The target is a DUF427 domain-containing protein from Notoacmeibacter, possibly a single domain of it: MSNSPYIRIDPLGRPITVKFRDAVVASSENALSLKEGDYPAVVYIPRDDVYFEHLTRVDTTSHCPHKGDAVYFRLSAAGEAANEAAWSYETPKAEVGQIAGHVAFYPDHVTVEQG

The starting binder is a nanobody (VHH) of 122 residues: QVQLQESGGGSVQAGGSLTLSCAASGYTFSKYAMGWFRQAPGKENEGVAAITGSGGTTTYADSVKGRFTISRDNAKDTVYLRMNSLKPEDTAIYYCASNLGPYTLGLDADYWGQGTQVTVSS

Predicted starting complex, target first:
Amino acid sequence: MSNSPYIRIDPLGRPITVKFRDAVVASSENALSLKEGDYPAVVYIPRDDVYFEHLTRVDTTSHCPHKGDAVYFRLSAAGEAANEAAWSYETPKAEVGQIAGHVAFYPDHVTVEQG
Amino acid sequence: QVQLQESGGGSVQAGGSLTLSCAASGYTFSKYAMGWFRQAPGKENEGVAAITGSGGTTTYADSVKGRFTISRDNAKDTVYLRMNSLKPEDTAIYYCASNLGPYTLGLDADYWGQGTQVTVSS
């Protein structure tokens, strides 16, 4: 099942644009909102809506017992970079399979605009 | 085989400072996010701070923002928690944890240390 009582995944329901140093790094009308327990919701953007020329996979990782193993990306634009500014669950656990390959961004590193 | 050992705990007067250290072994330290958690007597365990594998991103609980700083030294396989402006409500056992998920101060980290006591007197 793609949702559990602990985790809810819903369409964001509105367009989203993510910018790093004024460069658009993602732009989507198909983003997902993931709500996990009492934590703030996290927006997950489909891989096809992310501009990967601004993202470089790095060798750090993390694990969530409910979502699986996350990989991290460095963002770069305009001669600047922010390490580990984005993450993805490329092979998530079945309960959150909907976010496979989607990219999420740390809000401290980006500017997020929702339509 | 993964081992996390906290140190640096102790007693301090309110307004004082302490720095906790956590030495890691048995895995590739620089690959994984690290965090600090705490549990006061009679209270639930809570996340305090987290740092990504290379140190690119840090996250803090609202109750400690501006007072605590998490950092790591990947050459020494060590994560630190510098605690300034300590209050009696910071009294707790502090635990180092490894491999926690992104952004949230999640309670389900894979590996945990034994804990170190911090006591803040009025």

Residues are numbered sequentially along each chain, not by an antibody scheme. All structures and outcomes here are predicted by a model, and none is measured in an experiment.

The site combines strands and loops of the target with a short helical stretch. The binder's CDR1 rests on target T61 through K31 and Y32. CDR2 gathers around target E84, which forms hydrogen bonds with binder T52, G53, S54, G56 and T57. In CDR3, N99 and G101 bond to the backbone of target H63. Binder P102 lies against target A70, Y72, W87 and Y89, and its neighbour Y103 against target V42, W87, Y106 and P107. Each trial mutates the incumbent, the best design so far.

Trial 1, G56E+P102A, comes out far behind the starting design in the prediction. Binder G56 had offered a backbone hydrogen bond to target E84, and P102 had set its ring against a largely aromatic patch. The variant has no reliably modelled binding mode. Placing an acid near E84 and shrinking the proline are both plausible costs, but they cannot be separated here.

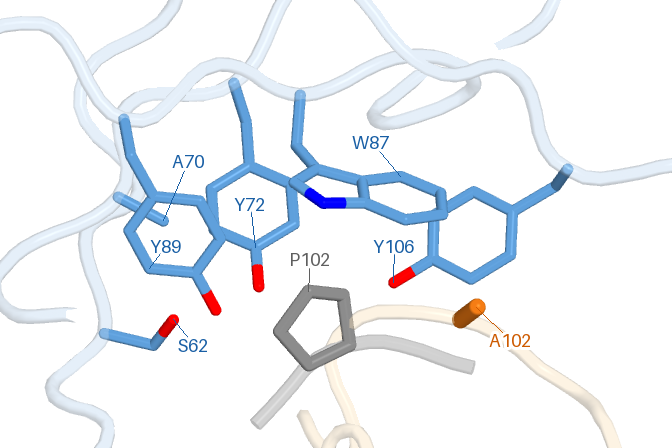
Binder P102A beside target Y72, W87 and Y89, with the old side chain in gray, the new one in orange and target residues in blue. Only one of the repeated predictions is pictured each time, with dashes for its possible hydrogen bonds; only those that persist from model to model count as bonds in the text.

Trial 2 makes T52I alone and ranks far worse. The threonine touches target Y72 and hydrogen bonds to E84, whereas with isoleucine the model cannot place the binder with confidence. Isoleucine keeps the branched shape but is larger and has no hydroxyl, so it probably makes a poor neighbour for a carboxylate.

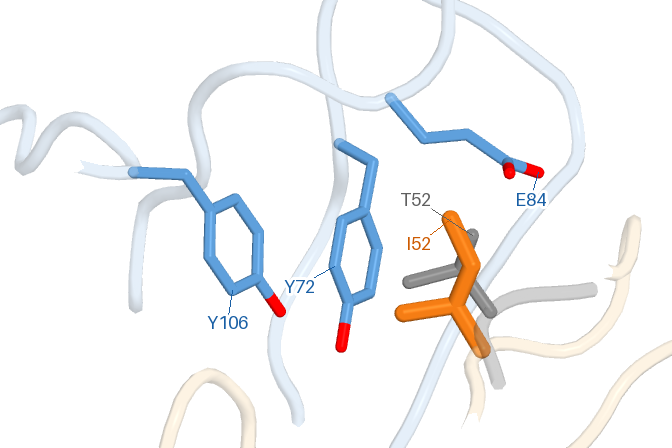
Binder T52I with target Y72, E84 and Y106.

With G55H+D110Q, trial 3 falls far behind. Binder G55 only grazes target E84, as D110 does target H63, yet the variant's placement becomes uncertain. These faint contacts do not explain so large a loss, although the CDR2 turn may depend on the backbone freedom of glycine.

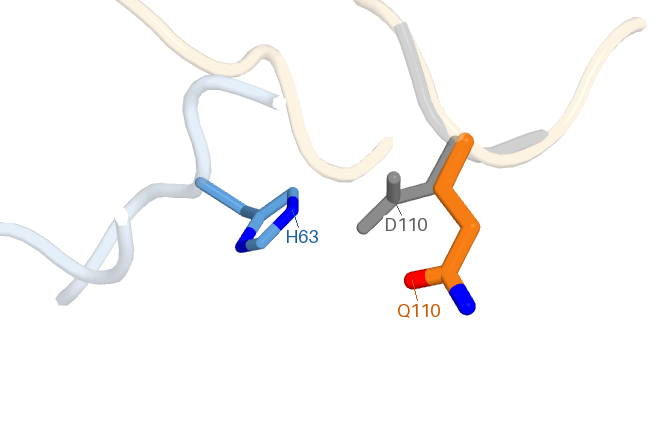
Binder D110Q near target H63, with the variant laid onto the earlier design's pose.

Trial 4, G101S+D108M, ranks far worse. In the incumbent, G101 pairs backbone to backbone with target H63, and binder D108 leans on target P65. No dependable complex emerges for the variant, so neither mutation can be singled out.

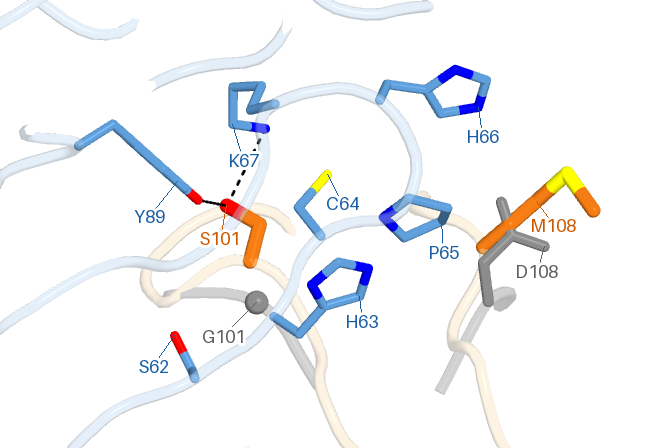
Binder G101S+D108M along target residues S62 to K67 and Y89.

Trial 5 introduces G53A+G101P and comes out ahead, becoming the incumbent. Binder A53 gives up a backbone bond to target E84 and contacts T60. P101, which has no amide hydrogen to donate, loses the bond to target H63 and settles against C64. Elsewhere, binder K31 and T52 lose their packing on target T61 and Y72 respectively, and binder G56 loses its bond to E84. A design can thus improve while shedding hydrogen bonds. One possible reason is that proline stiffens CDR3 in a suitable shape, though this trial does not isolate it.

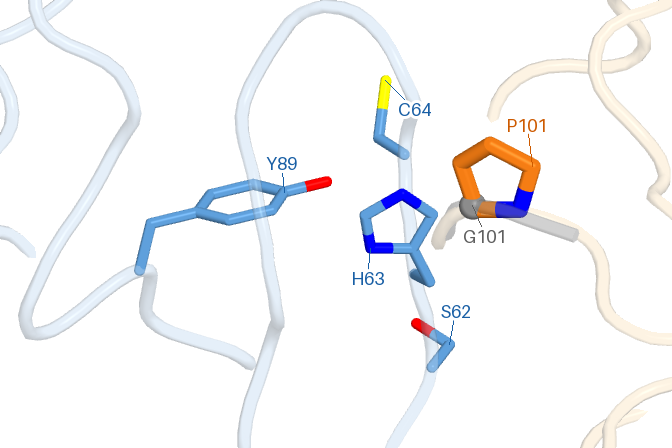
Binder G101P with target S62, H63, C64 and Y89.

In trial 6, N99Y ranks far worse than the new incumbent. The small amide of N99 hydrogen bonds to the backbone of target H63, and the tyrosine variant finds no convincing position. A long aromatic side chain probably cannot reproduce that close polar contact.

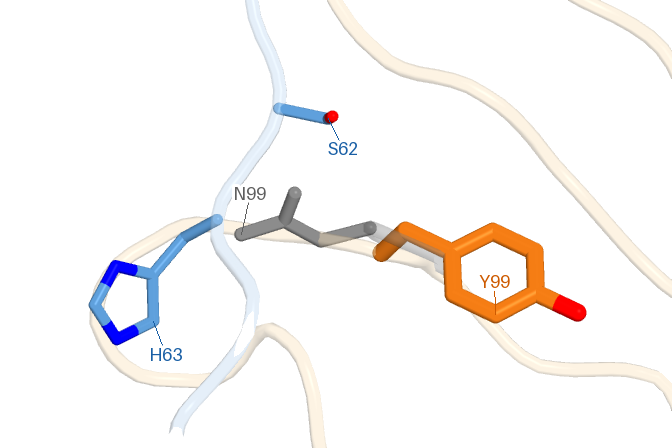
Binder N99Y near target S62 and H63, with the variant superimposed on the earlier design's pose.

Trial 7, T52I+D108R, lands far behind in the prediction. Binder D108 sits near another acid, target E36, so a positive charge looks attractive on paper. However, the variant also removes the hydroxyl that T52 offers target E84, and its placement is unreliable. Since T52I was already very costly alone, we learn little about the arginine.

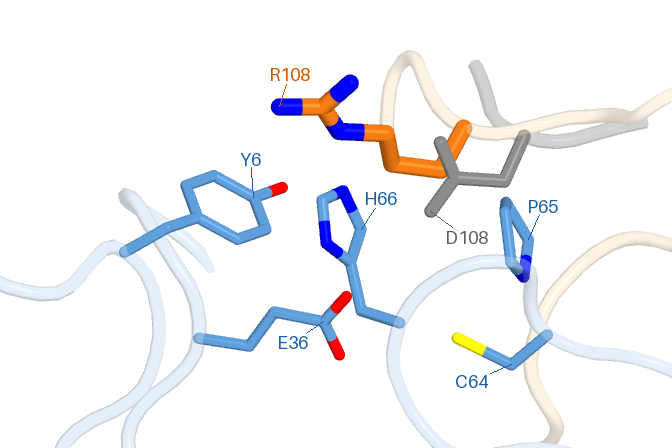
Binder D108R with target Y6, E36, C64, P65 and H66.

T52Y, in trial 8, ranks far worse. The threonine both touches and bonds to target E84, while the tyrosine leaves the complex poorly defined. Tyrosine has a hydroxyl too, but carries it much farther from the backbone, on a ring that probably does not fit.

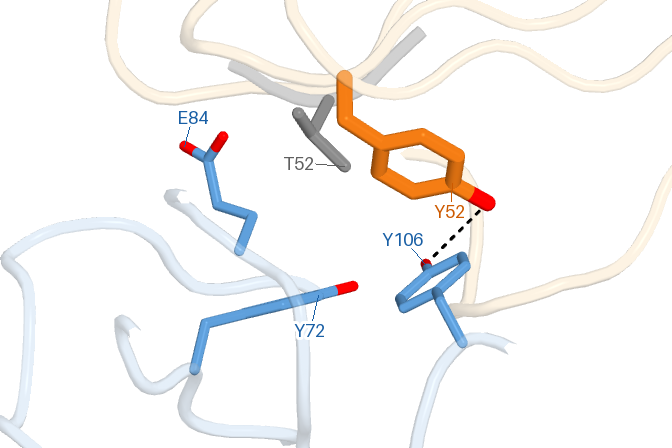
Binder T52Y beside target Y72, E84 and Y106.

Trial 9 makes T52A and comes out behind. Alanine still touches target E84 but loses the hydrogen bond, and a new backbone bond from binder G106 to target Y39 does not make up the difference. The loss is milder than with isoleucine or tyrosine, which suggests that position 52 needs both a hydroxyl and a small size.

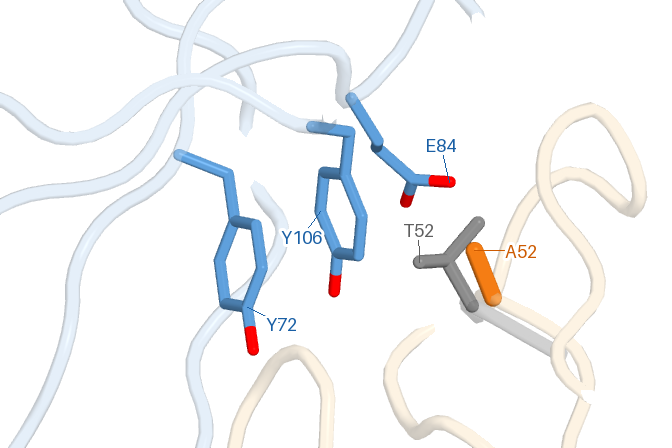
Binder T52A and target Y72, E84 and Y106.

Trial 10, P101G+Y103G, ranks worse. Binder position 101 no longer rests on target C64. Position 103 keeps its backbone bond to target Y106 but loses the ring that covered V42, W87, Y106 and P107. New contacts appear, including a backbone bond from binder L105 to target Y39, but they apparently cannot replace the lost nonpolar packing.

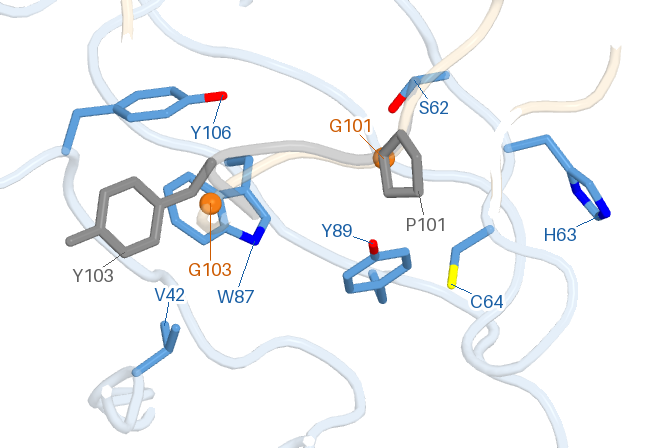
Binder P101G+Y103G with target V42, H63, C64, W87 and Y106.

With A33N+S54R, trial 11 comes out far ahead, and both mutations are carried forward. Binder A33 had no stable partner, whereas N33 hydrogen bonds to target Y72. R54 trades the serine's side-chain bonds to target N83 and E84 for a salt bridge with D59, while lying against E84 and keeping its backbone bond there. Binder G56 also regains its bond to E84. A long cationic side chain plausibly suits this acidic corner, but either mutation could supply much of the gain.

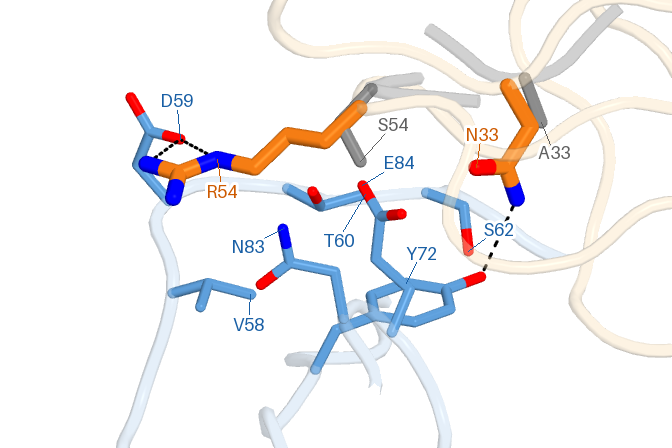
Binder A33N+S54R with target D59, Y72, N83 and E84.

Trial 12, D108E, ranks about level, so the incumbent stays. Either acid on the binder touches target P65 and lies near the like charge of E36. The extra methylene seems to be tolerated without relieving that pairing.

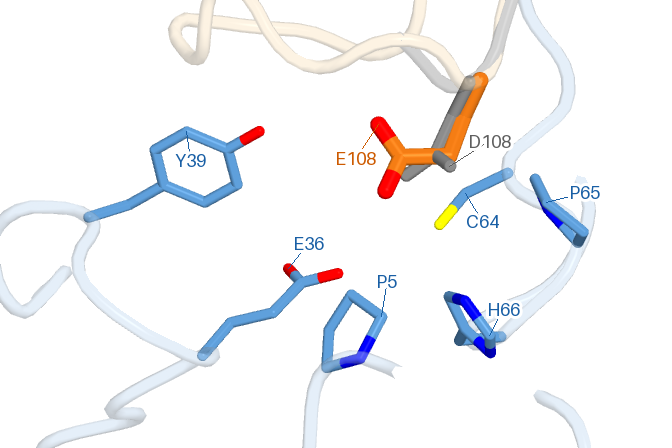
Binder D108E near target E36, Y39, P65 and H66.

In trial 13, L100N+Y103R drops far behind. Binder L100 only brushes target S62 and Y72, but Y103 covers the hydrophobic patch around target W87. The variant cannot be positioned reliably. A charge on that patch is a reasonable suspect, although the leucine may also help shape CDR3.

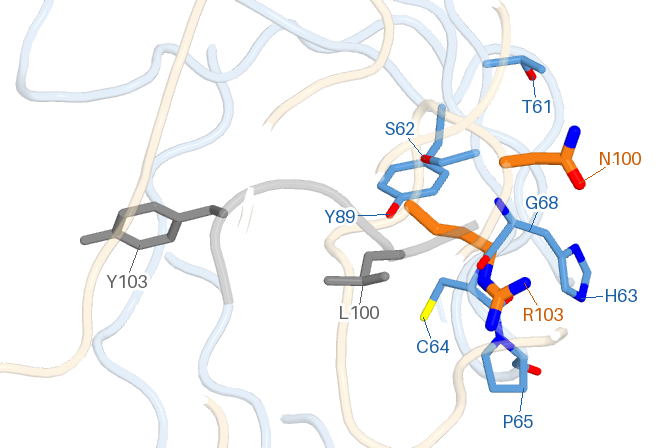
Binder L100N+Y103R laid onto the earlier design's pose, with target T61 to P65 and Y89.

Trial 14 makes G55L+T104V and ranks far worse, with no trustworthy complex. Binder T104 had rested on target Y39, and valine has nearly the same shape without the hydroxyl. G55 had only skimmed target E84. Both variants that replace this glycine fare badly, which fits a constrained turn, but each carries a second mutation.

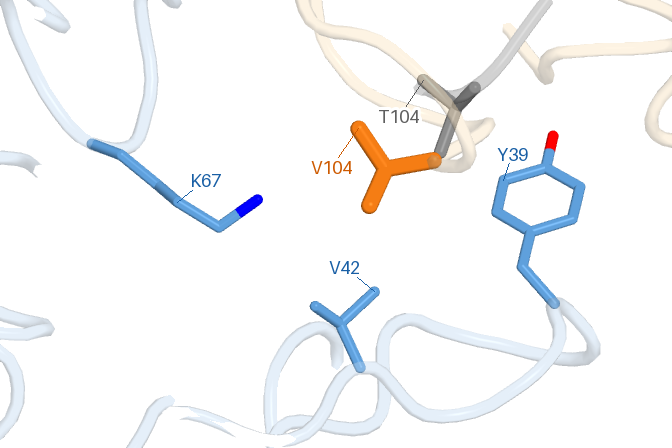
Binder T104V with target Y39, V42 and K67.

R54D+L100T puts trial 15 far behind in the prediction. Binder D54 bonds to target N83, but it loses the salt bridge to D59 and brings a negative charge beside E84. T100 makes the same marginal contacts as leucine, while binder K31 and Y32 lose their hold on target T61. Charge reversal is the likelier explanation.

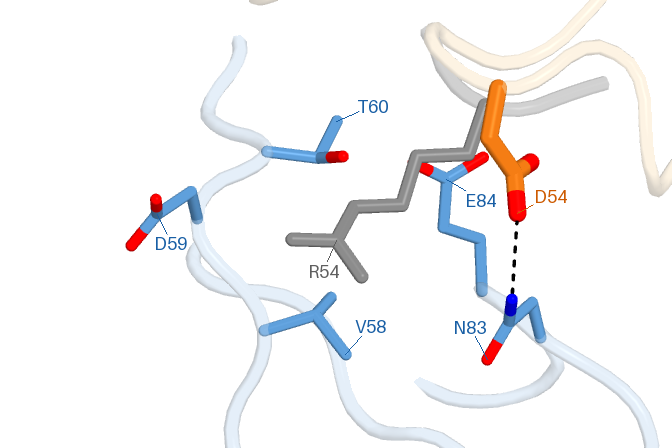
Binder R54D among target D59, T60, N83 and E84.

Trial 16, G56K, ranks far worse. The glycine's backbone bonds to target E84 and H109 give way to packing against N83, and binder T57 loses its bond to the E84 backbone. A positive charge near an acidic patch is evidently not enough, perhaps because a side chain here distorts the turn.

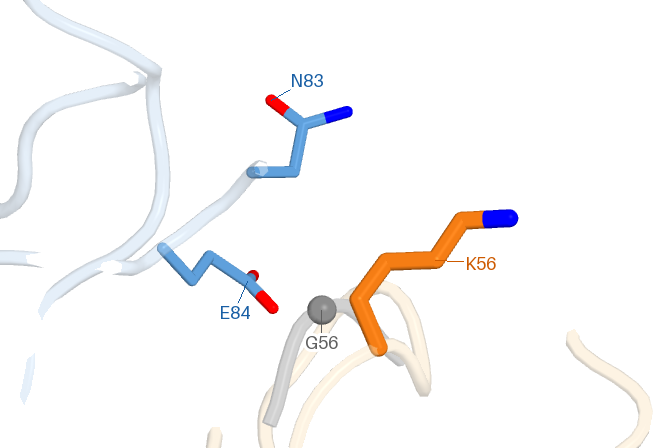
Binder G56K beside target N83 and E84.

Trial 17 combines G56K+P102Y and comes out far behind. It repeats the costly replacement of G56 and puts a large ring where the compact P102 fitted against target A70, Y72, W87 and Y89. The binding mode becomes uncertain, unlike with G56K alone, which hints that the tyrosine adds a problem of its own.

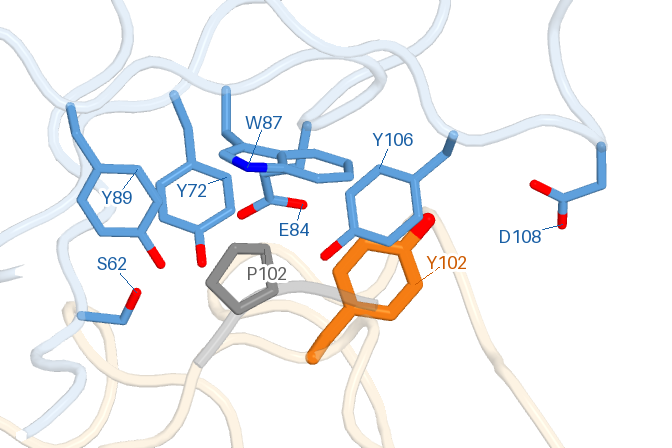
Binder P102Y superimposed on the earlier design's pose, with target Y72, W87, Y89 and Y106.

In trial 18, A53G ranks better and becomes the incumbent. Restoring the original glycine removes the contact with target T60 and keeps the backbone bond to E84, which A53 also makes by this stage. The contacts do not explain the gain, though glycine may ease the turn. The result also suggests that G101P was the useful half of trial 5, with the caution that the surrounding sequence has since changed.

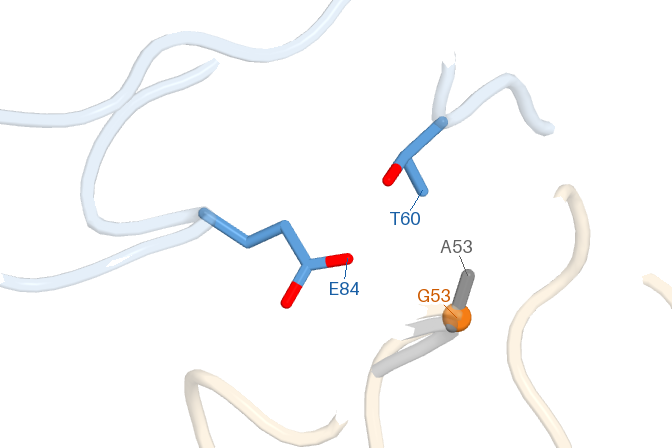
Binder A53G with target T60 and E84.

Trial 19, G56F, falls far behind. The phenylalanine lies against target N83 and E84 and retains the backbone bond to E84, but the bond to target H109 disappears. Acidic, basic and aromatic replacements have all ranked far worse here, the latter two as single mutations, so the position probably needs glycine's geometry.

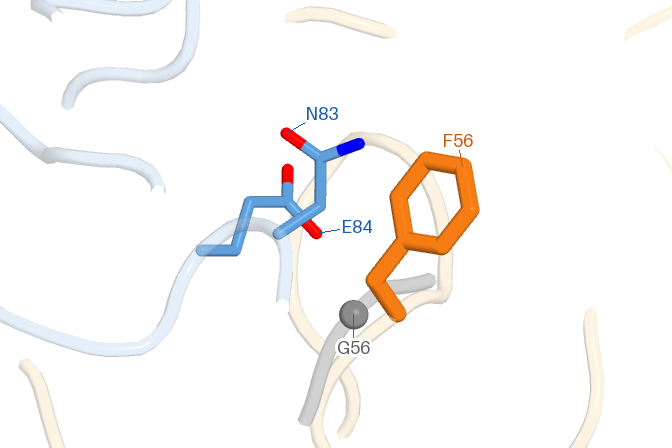
Binder G56F next to target N83 and E84.

The best design overall comes from trial 18. It carries A33N+S54R+G101P, ranks far better than the start and has a confidently predicted interface.

Its sequence is: QVQLQESGGGSVQAGGSLTLSCAASGYTFSKYNMGWFRQAPGKENEGVAAITGRGGTTTYADSVKGRFTISRDNAKDTVYLRMNSLKPEDTAIYYCASNLPPYTLGLDADYWGQGTQVTVSS

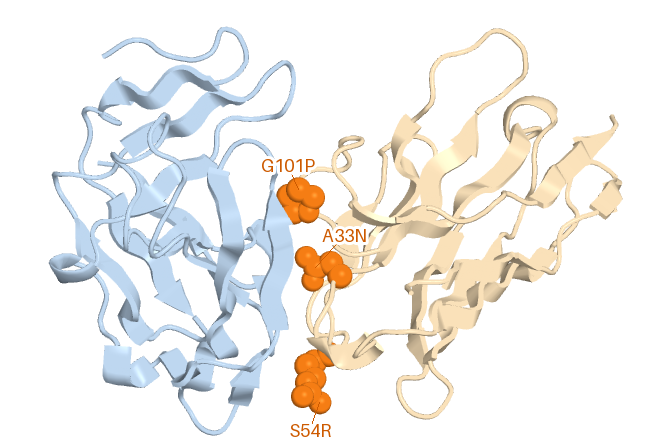
The whole final complex, with the target in pale blue, the binder in pale orange and side chains that differ from the start as orange spheres.

Against this target, the predictions favor a compact CDR2 that surrounds target E84 with hydrogen bonds. In the binder, this means a small hydroxyl side chain at T52, glycines at 53, 56 and probably 55, and an arginine at 54 that reaches target D59. Binder T57 also bonds to target E84 and H109, though it is never varied. In CDR1, K31 and Y32 meet target T61, and N33, favored together with R54, offers an amide to target Y72.

In CDR3, the favored design has a small polar N99 for the backbone of target H63, and prolines at 101 and 102 for target C64 and the aromatic patch. Binder Y103 adds an aromatic ring against target W87 and Y106, T104 rests on target Y39, and position 108 accepts either acid. The predictions argue most clearly against bulk at binder positions 52, 56 and 99. On the weaker evidence of paired mutations, they also argue against an acid at 54 and against replacing the rings at 102 and 103.